Substitutions in a nanobody designed against a DUF6504 domain-containing protein

The starting design was a 113-residue nanobody (VHH) modelled against a DUF6504 domain-containing protein from Arthrobacter mobilis. All structures and binding outcomes described here were computational predictions, and none was measured experimentally.

Target sequence: MTAMMQETTTAALDEPAEIRFGARGEPLAVRWRDRVWPVAGEVQHWFGRRPWWKAGLPGGRGRASLVETEFWRLPVRAAATSPLRTLELCRDPRTEGWRLAKVTDAA

Starting nanobody sequence: DVQLQASGGGSVQAGGSLRLSCVASQNLPEGYRLGWYRQVPGSQRERVALIAAGKTYYAGSVEGRFTISRDNAKNSIYLQMNNLKPEDSAVYYCRAENNRTYWGQGTQVTVSS

Predicted complex (target, then binder):
Amino acid sequence: MTAMMQETTTAALDEPAEIRFGARGEPLAVRWRDRVWPVAGEVQHWFGRRPWWKAGLPGGRGRASLVETEFWRLPVRAAATSPLRTLELCRDPRTEGWRLAKVTDAA
Amino acid sequence: DVQLQASGGGSVQAGGSLRLSCVASQNLPEGYRLGWYRQVPGSQRERVALIAAGKTYYAGSVEGRFTISRDNAKNSIYLQMNNLKPEDSAVYYCRAENNRTYWGQGTQVTVSS
């Protein structure tokens, strides 16, 4: 029997969110759509280049620019018995806020 | 409130080194996200280096040349800048963030070719 691949569903988003950090700098929870999502597992943190729309760039019209962007990938649960979901958030260089960029649900 | 004072900027020829310092008005516990940013007039401020959750991160343009560090006893954050290039010229700002954000006033770095 072939190993069962766990099905996941990924949605691309661009919505405001907040990350609450603990005393050691660890992400503890995400606030998104007026709901709190506690972090429920191992987190990932990295920087990557991501396009952001920016008007008035030197030499031209407004267009997307690649900007070094901070990312978190956070496993979260609404409650202990809830399905795990994974939230990917990035730091918006235009506002210094967090944006929820992807949600991945386990099937 | 945390107040941050950045210093150590100056003029240097390409290939040179500078060390920036940022002194905080109070202790910066390990949970603070500590960083250095830089800005050229007419551009957005960009992150150069970050300490978060015990790990360090660098912009690709400075990786291998710059080193961020902290000294908890002195409430200080440092940026060691080696092999400086003219494109590194900017005002450098330190930043400390827990669930609130604090900025230093900036220190000018000018690298001549």

Residues were numbered sequentially along each chain, not by an antibody scheme. The nanobody sat against several strands of the target and a loop running from Gly22 to Gly25. Its framework residue Arg47 and its CDR2 residues Leu50 and Tyr57 gathered around target Phe47. From CDR1, Arg33 lay against target Phe21 and formed a salt bridge with target Glu70. CDR3 supplied further salt bridges, from Arg95 to target Glu96 and from Glu97 to target Arg91, although Arg95 also lay near the like charge of Arg91.

Each variant was made from the best design up to that point, called the parent sequence, and compared with it. All substitutions were in the nanobody.

The first variant was Ala53→Gly, in CDR2, where the alanine made no consistent contact with the target. Predicted binding was essentially unchanged, and the parent sequence was retained. Glycine made no consistent contact either. The alanine methyl group apparently contributed little, and any added backbone flexibility had no evident cost.

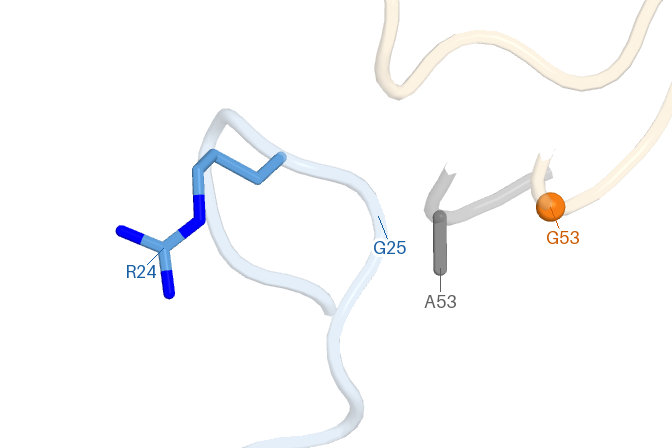
Ala53→Gly near target Arg24 and Gly25, with the old side chain in gray, the new one in orange and target residues in blue. Here and below, any dashes link polar atoms that lie close in one sampled model; a bond that most other predictions lack is treated as absent in the text.

Gly31→Ser added a small polar side chain in CDR1, at a glycine that grazed target Ala23, Arg24 and Gly25. This reduced predicted binding, and serine was not kept. The variant could not be placed on the target with confidence. Glycine lets a backbone approach another chain closely and adopt angles that are difficult for other residues, and either property might have mattered beside this loop.

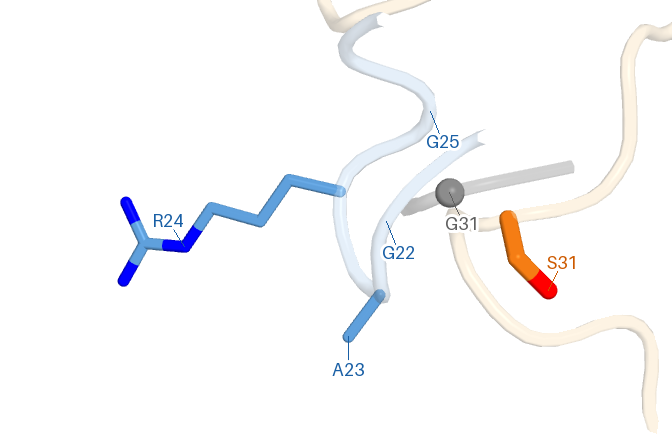
Gly31→Ser beside target Gly22, Ala23, Arg24 and Gly25.

In CDR3, Asn98→Leu replaced a polar residue that only brushed target Phe21. Predicted binding improved, and the variant became the parent sequence. Leu98 packed against Phe21, and elsewhere nanobody Arg95 gained a packing contact with target Glu96. Leucine is similar in size to asparagine but has no amide to strip of water, so it was probably a better partner for the nonpolar face of the ring.

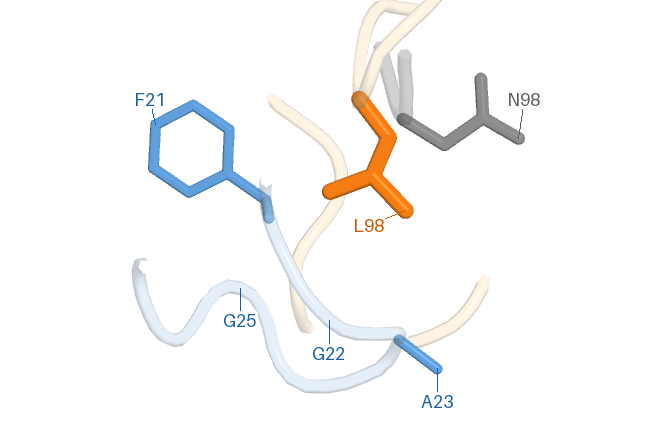
Asn98→Leu with target Phe21, Gly22, Ala23 and Gly25.

Gly31→Thr returned to the CDR1 glycine that skimmed target Ala23, Arg24 and Gly25. Predicted binding was greatly reduced, and the glycine stayed. As with serine, no reliable bound arrangement emerged. Threonine branches right next to the backbone, so its result was consistent with a position that had little room for a side chain or needed a conformation suited to glycine.

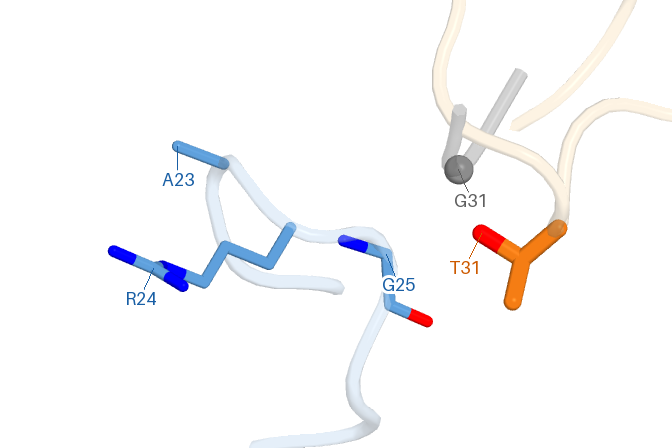
Gly31→Thr beside target Ala23, Arg24 and Gly25.

Ala52→Asp introduced a negative charge in CDR2, where the alanine rested against target Phe47. The variant showed a large reduction in predicted binding and was discarded. Its position on the target was uncertain, so no new contacts could be assigned. A carboxylate is costly to bury against a nonpolar ring, and repulsion from nearby target Glu70 may have added to the penalty.

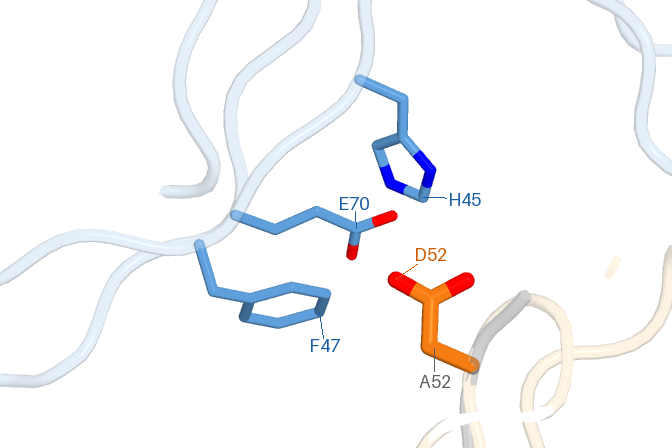
Ala52→Asp with target His45, Phe47 and Glu70.

Leu98→Lys exchanged the CDR3 leucine that packed on target Phe21 for a longer, positively charged residue. Predicted binding was sharply reduced, so Leu98 remained. The modelling gave no dependable complex. Although lysine has a hydrocarbon stem, its charged tip needs water or an acidic partner, and a site beside Phe21, with target Arg24 in the neighbouring loop, probably suited it poorly.

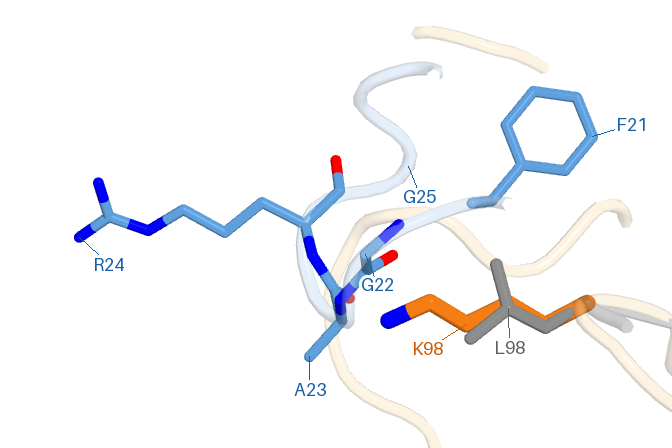
Leu98→Lys with target Phe21, Gly22, Ala23, Arg24 and Gly25.

Arg95→Ala shortened a CDR3 residue with mixed surroundings: the arginine packed against target Glu96 and formed a salt bridge with it, but also sat close to positively charged target Arg91. Predicted binding was reduced, and the parent sequence stood. Ala95 had no lasting contact with the target. The interactions with Glu96 seemed to be worth more than any relief gained by separating the like charges.

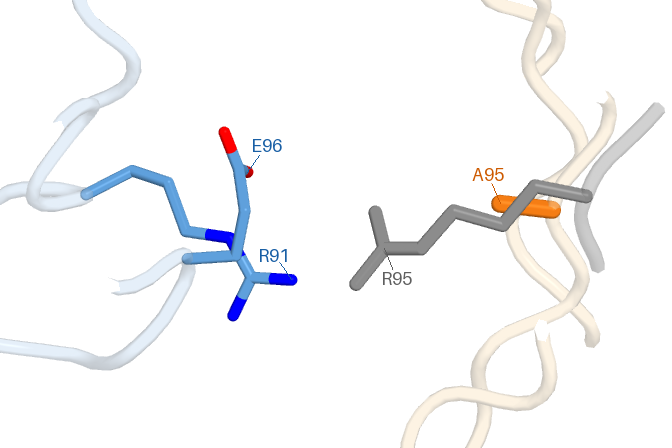
Arg95→Ala with target Arg91 and Glu96.

Glu97→Gln neutralized the CDR3 glutamate that formed a salt bridge with target Arg91, while keeping nearly the same shape. The substitution reduced predicted binding and was not carried forward. Gln97 still reached Arg91, but through a hydrogen bond. Because the partner stayed the same, the comparison suggested that the negative charge itself was useful here.

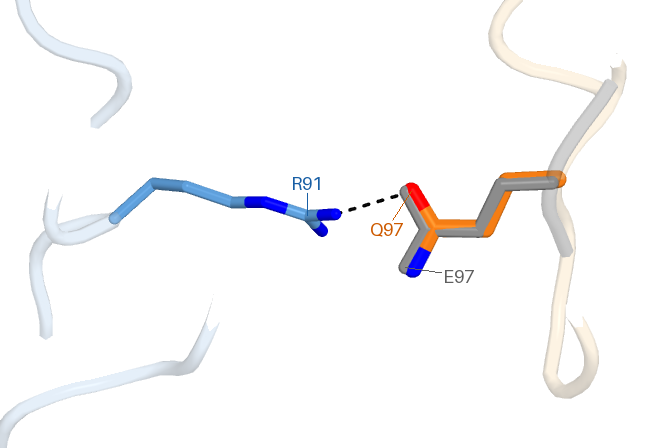
Glu97→Gln with target Arg91.

Asn99→Trp placed a large aromatic residue in CDR3, where the asparagine lay against target Phe21 and hydrogen-bonded to its backbone. Predicted binding was much reduced, and Asn99 was retained. The variant had no well-defined placement on the target. Tryptophan probably could not reproduce the geometry of the backbone hydrogen bond, and its bulk may have crowded the strand. An aromatic neighbour on the target was evidently not enough to accommodate it.

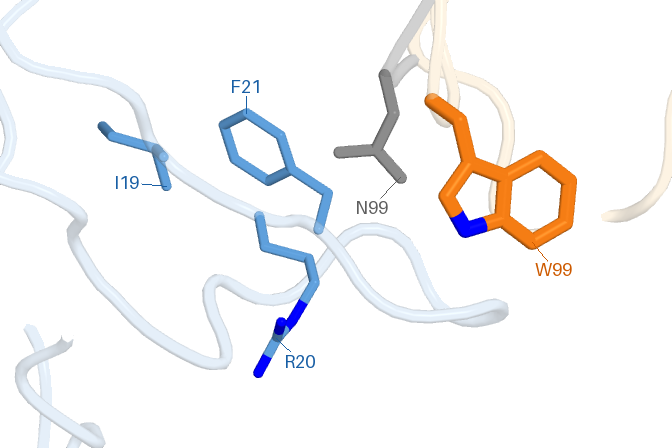
Asn99→Trp with target Ile19, Arg20 and Phe21.

Glu97→Asp shortened the CDR3 salt-bridge partner of target Arg91 by one methylene group. Predicted binding was about the same, and the parent sequence kept its glutamate. Asp97 also formed a salt bridge with Arg91. Taken with the glutamine variant, this implied that charge mattered more than exact reach, perhaps because the flexible arginine could adjust to either acid.

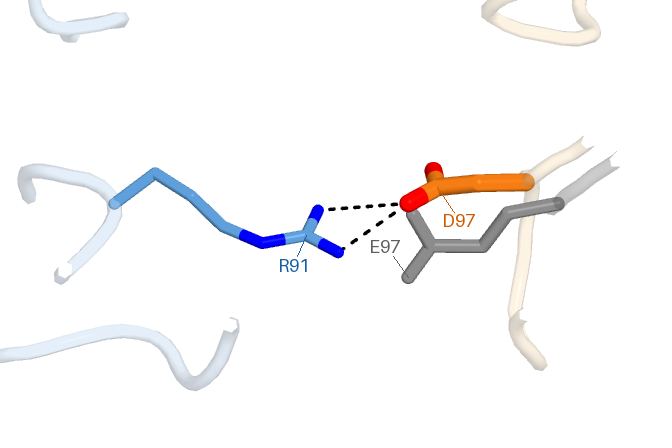
Glu97→Asp with target Arg91.

Arg33→Gln put a shorter, neutral residue in CDR1. In the parent sequence, the arginine lay against target Phe21 and near the like charge of target Arg91. A large reduction in predicted binding followed, and the variant was set aside. No trustworthy binding arrangement was found. Arginine can lay its long stem and flat charged group against an aromatic ring, and this one had also paired with target Glu70 in the starting design. Losing those options probably outweighed removing the repulsion from Arg91.

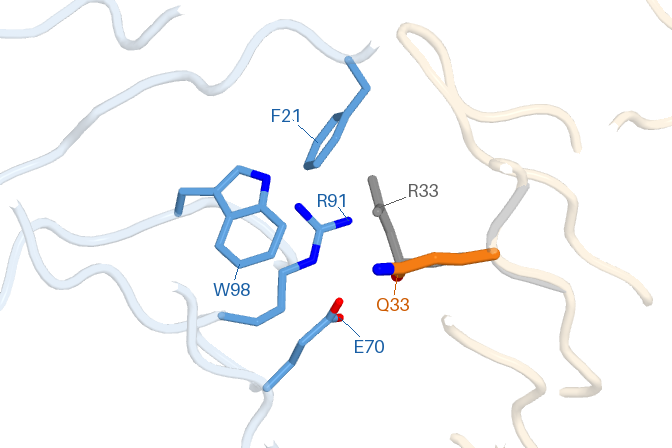
Arg33→Gln with target Phe21, Glu70, Arg91 and Trp98.

Arg33→Pro replaced the same arginine, beside target Phe21 and Arg91, with a compact residue that restricts the backbone. Predicted binding was again greatly reduced, leaving Arg33 in place. This variant also lacked a reliable position on the target. Proline removes a backbone hydrogen-bond donor and might have distorted the end of CDR1, but the glutamine result suggested that losing the arginine side chain could be explanation enough.

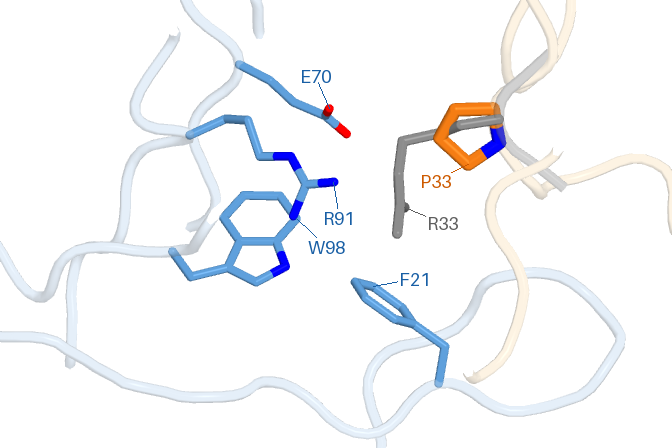
Arg33→Pro with target Phe21, Glu70, Arg91 and Trp98.

Ala52→Val enlarged the CDR2 alanine that contacted target Phe47. Predicted binding was improved, and Val52 joined Leu98 in the parent sequence. The valine packed on the same ring, with no new partner. Its extra methyl groups probably filled the space against Phe47 more completely. Valine and aspartate are of broadly similar size, so their opposite outcomes pointed to a preference for nonpolar chemistry.

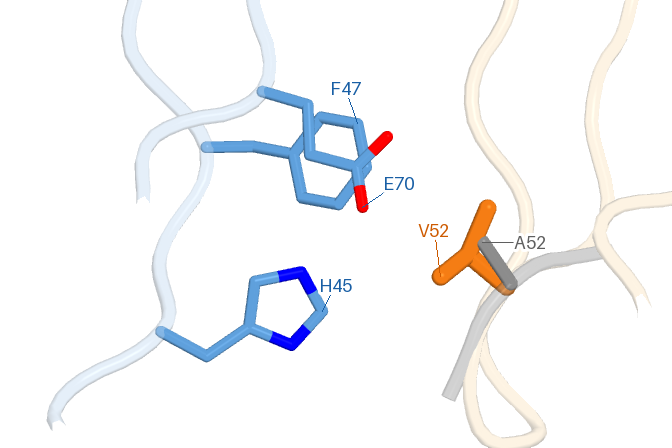
Ala52→Val with target His45, Phe47 and Glu70.

Tyr57→Phe removed the hydroxyl from a CDR2 residue that packed against target Phe47 and Glu68. This left predicted binding effectively unchanged, and the tyrosine was kept. Phe57 made the same contacts. Elsewhere, nanobody Arg47 gained a salt bridge with target Glu96 and nanobody Lys55 came against target Phe47, without a net benefit. The ring appeared to do the work at position 57, with the hydroxyl dispensable.

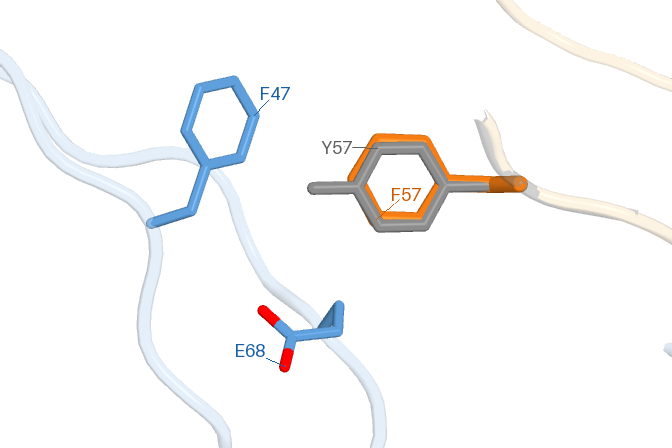
Tyr57→Phe with target Phe47 and Glu68.

Arg95→Glu reversed the charge of the CDR3 residue that packed and formed a salt bridge with target Glu96 while lying near target Arg91. Predicted binding was strongly reduced, and the substitution was dropped. The variant could not be positioned reliably. A glutamate might in principle have paired with Arg91, but it would also have faced the like charge of Glu96, next to the nanobody's own Glu97. Together with the alanine result, this suggested that Glu96 set the charge preference at position 95.

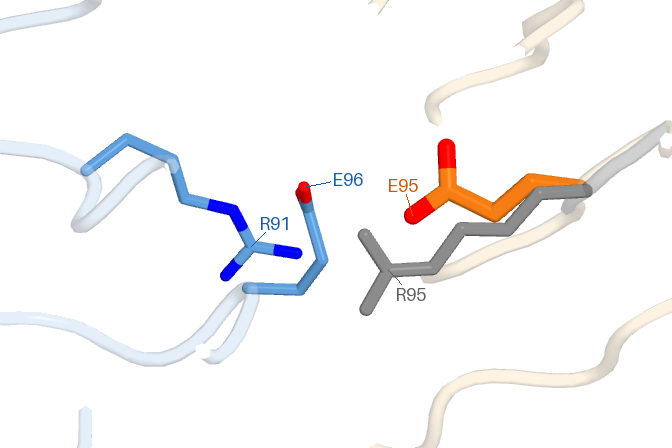
Arg95→Glu with target Arg91 and Glu96.

Pro29→Glu changed a CDR1 proline that made only glancing contact with target Ala23. There was no appreciable change in predicted binding, and the parent sequence was retained. Glu29 touched Ala23 just as lightly. The position probably lay at the rim of the interface, where a charge could stay in water and the rigidity of proline was not required.

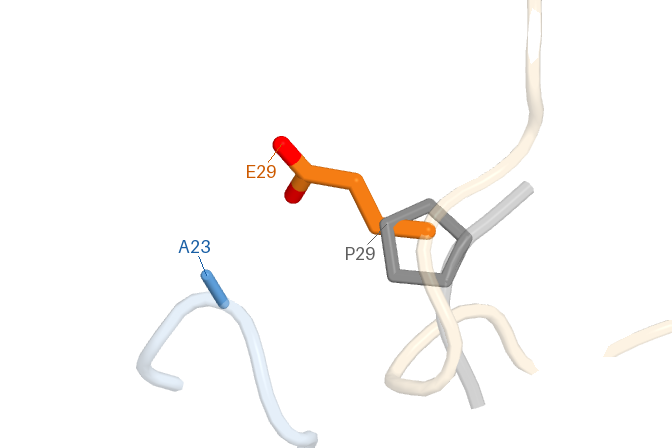
Pro29→Glu with target Ala23.

Ala53→Leu lengthened the CDR2 alanine that had no persistent target contact. The variant improved predicted binding and became the parent sequence, now carrying Val52, Leu53 and Leu98. Leu53 packed against target Gly25 and Trp72. It apparently reached nonpolar surface that alanine and glycine were both too short to touch, which would explain why trimming this side chain had made no difference while extending it helped.

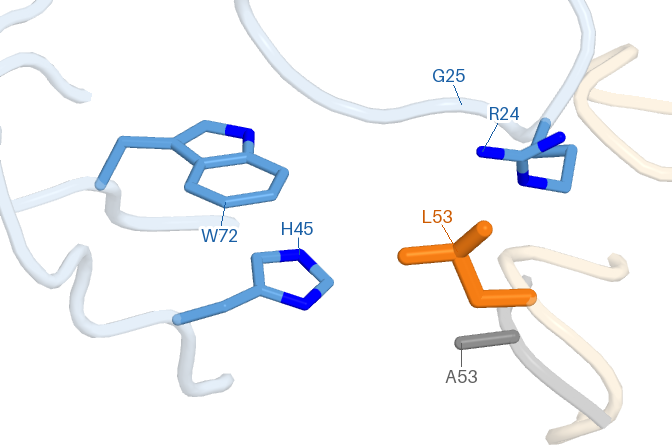
Ala53→Leu with target Arg24, Gly25, His45 and Trp72.

Leu98→Val shortened the CDR3 leucine, which in this parent sequence packed against target Ala23. Predicted binding was reduced, and leucine was retained. Val98 packed on target Phe21 instead, and other contacts shifted. Nanobody Pro29 gained contact with target Arg24, and Val52 and Leu53 with target His45. However, the backbone hydrogen bond between nanobody Gly31 and target Ala23 was lost, as was the packing of nanobody Asn99 on target Arg20. Nonpolar character alone thus seemed insufficient: the length and shape of leucine may have helped seat the neighbouring residues along this part of the target.

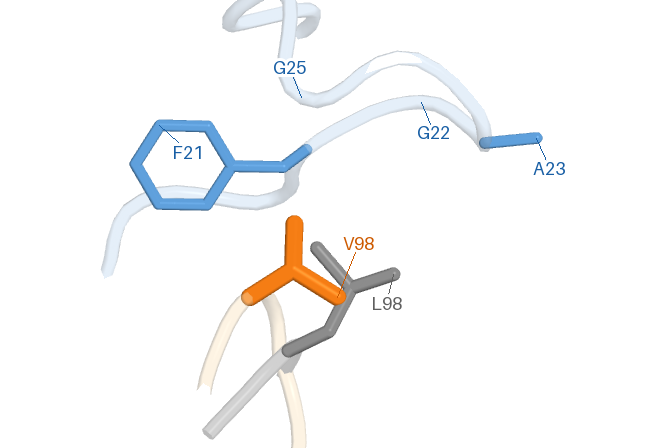
Leu98→Val with target Phe21, Gly22, Ala23 and Gly25.

Thr101→Ala trimmed a CDR3 residue that had no consistent contact with the target. Predicted binding improved, and the substitution was carried forward. Ala101 made no such contact either, so the contacts did not explain the gain. An indirect effect on the shape of CDR3 was possible but remained conjecture.

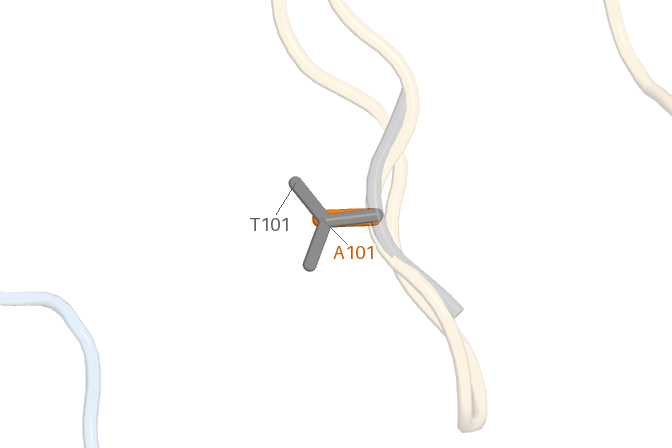
Thr101→Ala, with no target residue close enough to be drawn.

This variant was the best design overall. It differed from the start by Ala52→Val/Ala53→Leu/Asn98→Leu/Thr101→Ala, its predicted binding was greatly improved over the starting design, and its interface was modelled with confidence.

Final nanobody sequence: DVQLQASGGGSVQAGGSLRLSCVASQNLPEGYRLGWYRQVPGSQRERVALIVLGKTYYAGSVEGRFTISRDNAKNSIYLQMNNLKPEDSAVYYCRAELNRAYWGQGTQVTVSS

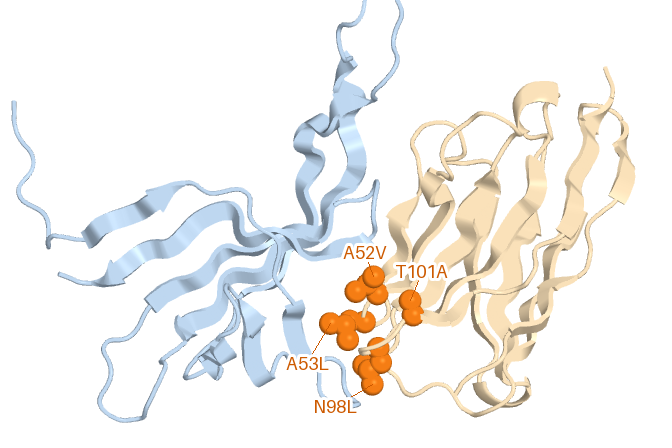
The whole final complex, with the target in pale blue, the nanobody in pale orange and the side chains that differ from the start as orange spheres.

In the final model, nanobody Leu50, Val52 and Tyr57 surrounded target Phe47, and Leu53 rested on target Trp72. Nanobody Gly31 and Asn99 hydrogen-bonded to the target backbone at Ala23 and Phe21, respectively. Salt bridges joined nanobody Arg33 to target Glu70 and nanobody Glu97 to target Arg91, while Arg95 packed on target Glu96. From the framework, Tyr37 hydrogen-bonded to target Glu96 and Arg47 to the backbone of target Glu68, though neither position was varied.

For this target, the predictions favored well-fitted nonpolar side chains around Phe47, Trp72 and the Phe21 to Ala23 stretch: valine at nanobody position 52, leucine at 53 and 98, and either tyrosine or phenylalanine at 57. Along the target's strand and loop, they favored keeping nanobody Gly31 and Asn99 with their backbone hydrogen bonds. For the charged patch, they favored arginine at 33 and 95, despite the proximity of target Arg91, and either acid at 97. Alanine was preferred to threonine at 101 for reasons that stayed unclear, and position 29 accepted proline or glutamate. The changes to avoid, by the same predictions, were adding a side chain at 31, placing aspartate at 52 or lysine at 98, shortening Leu98 to valine, putting tryptophan at 99, and removing or reversing the charges that faced target Glu70, Arg91 and Glu96.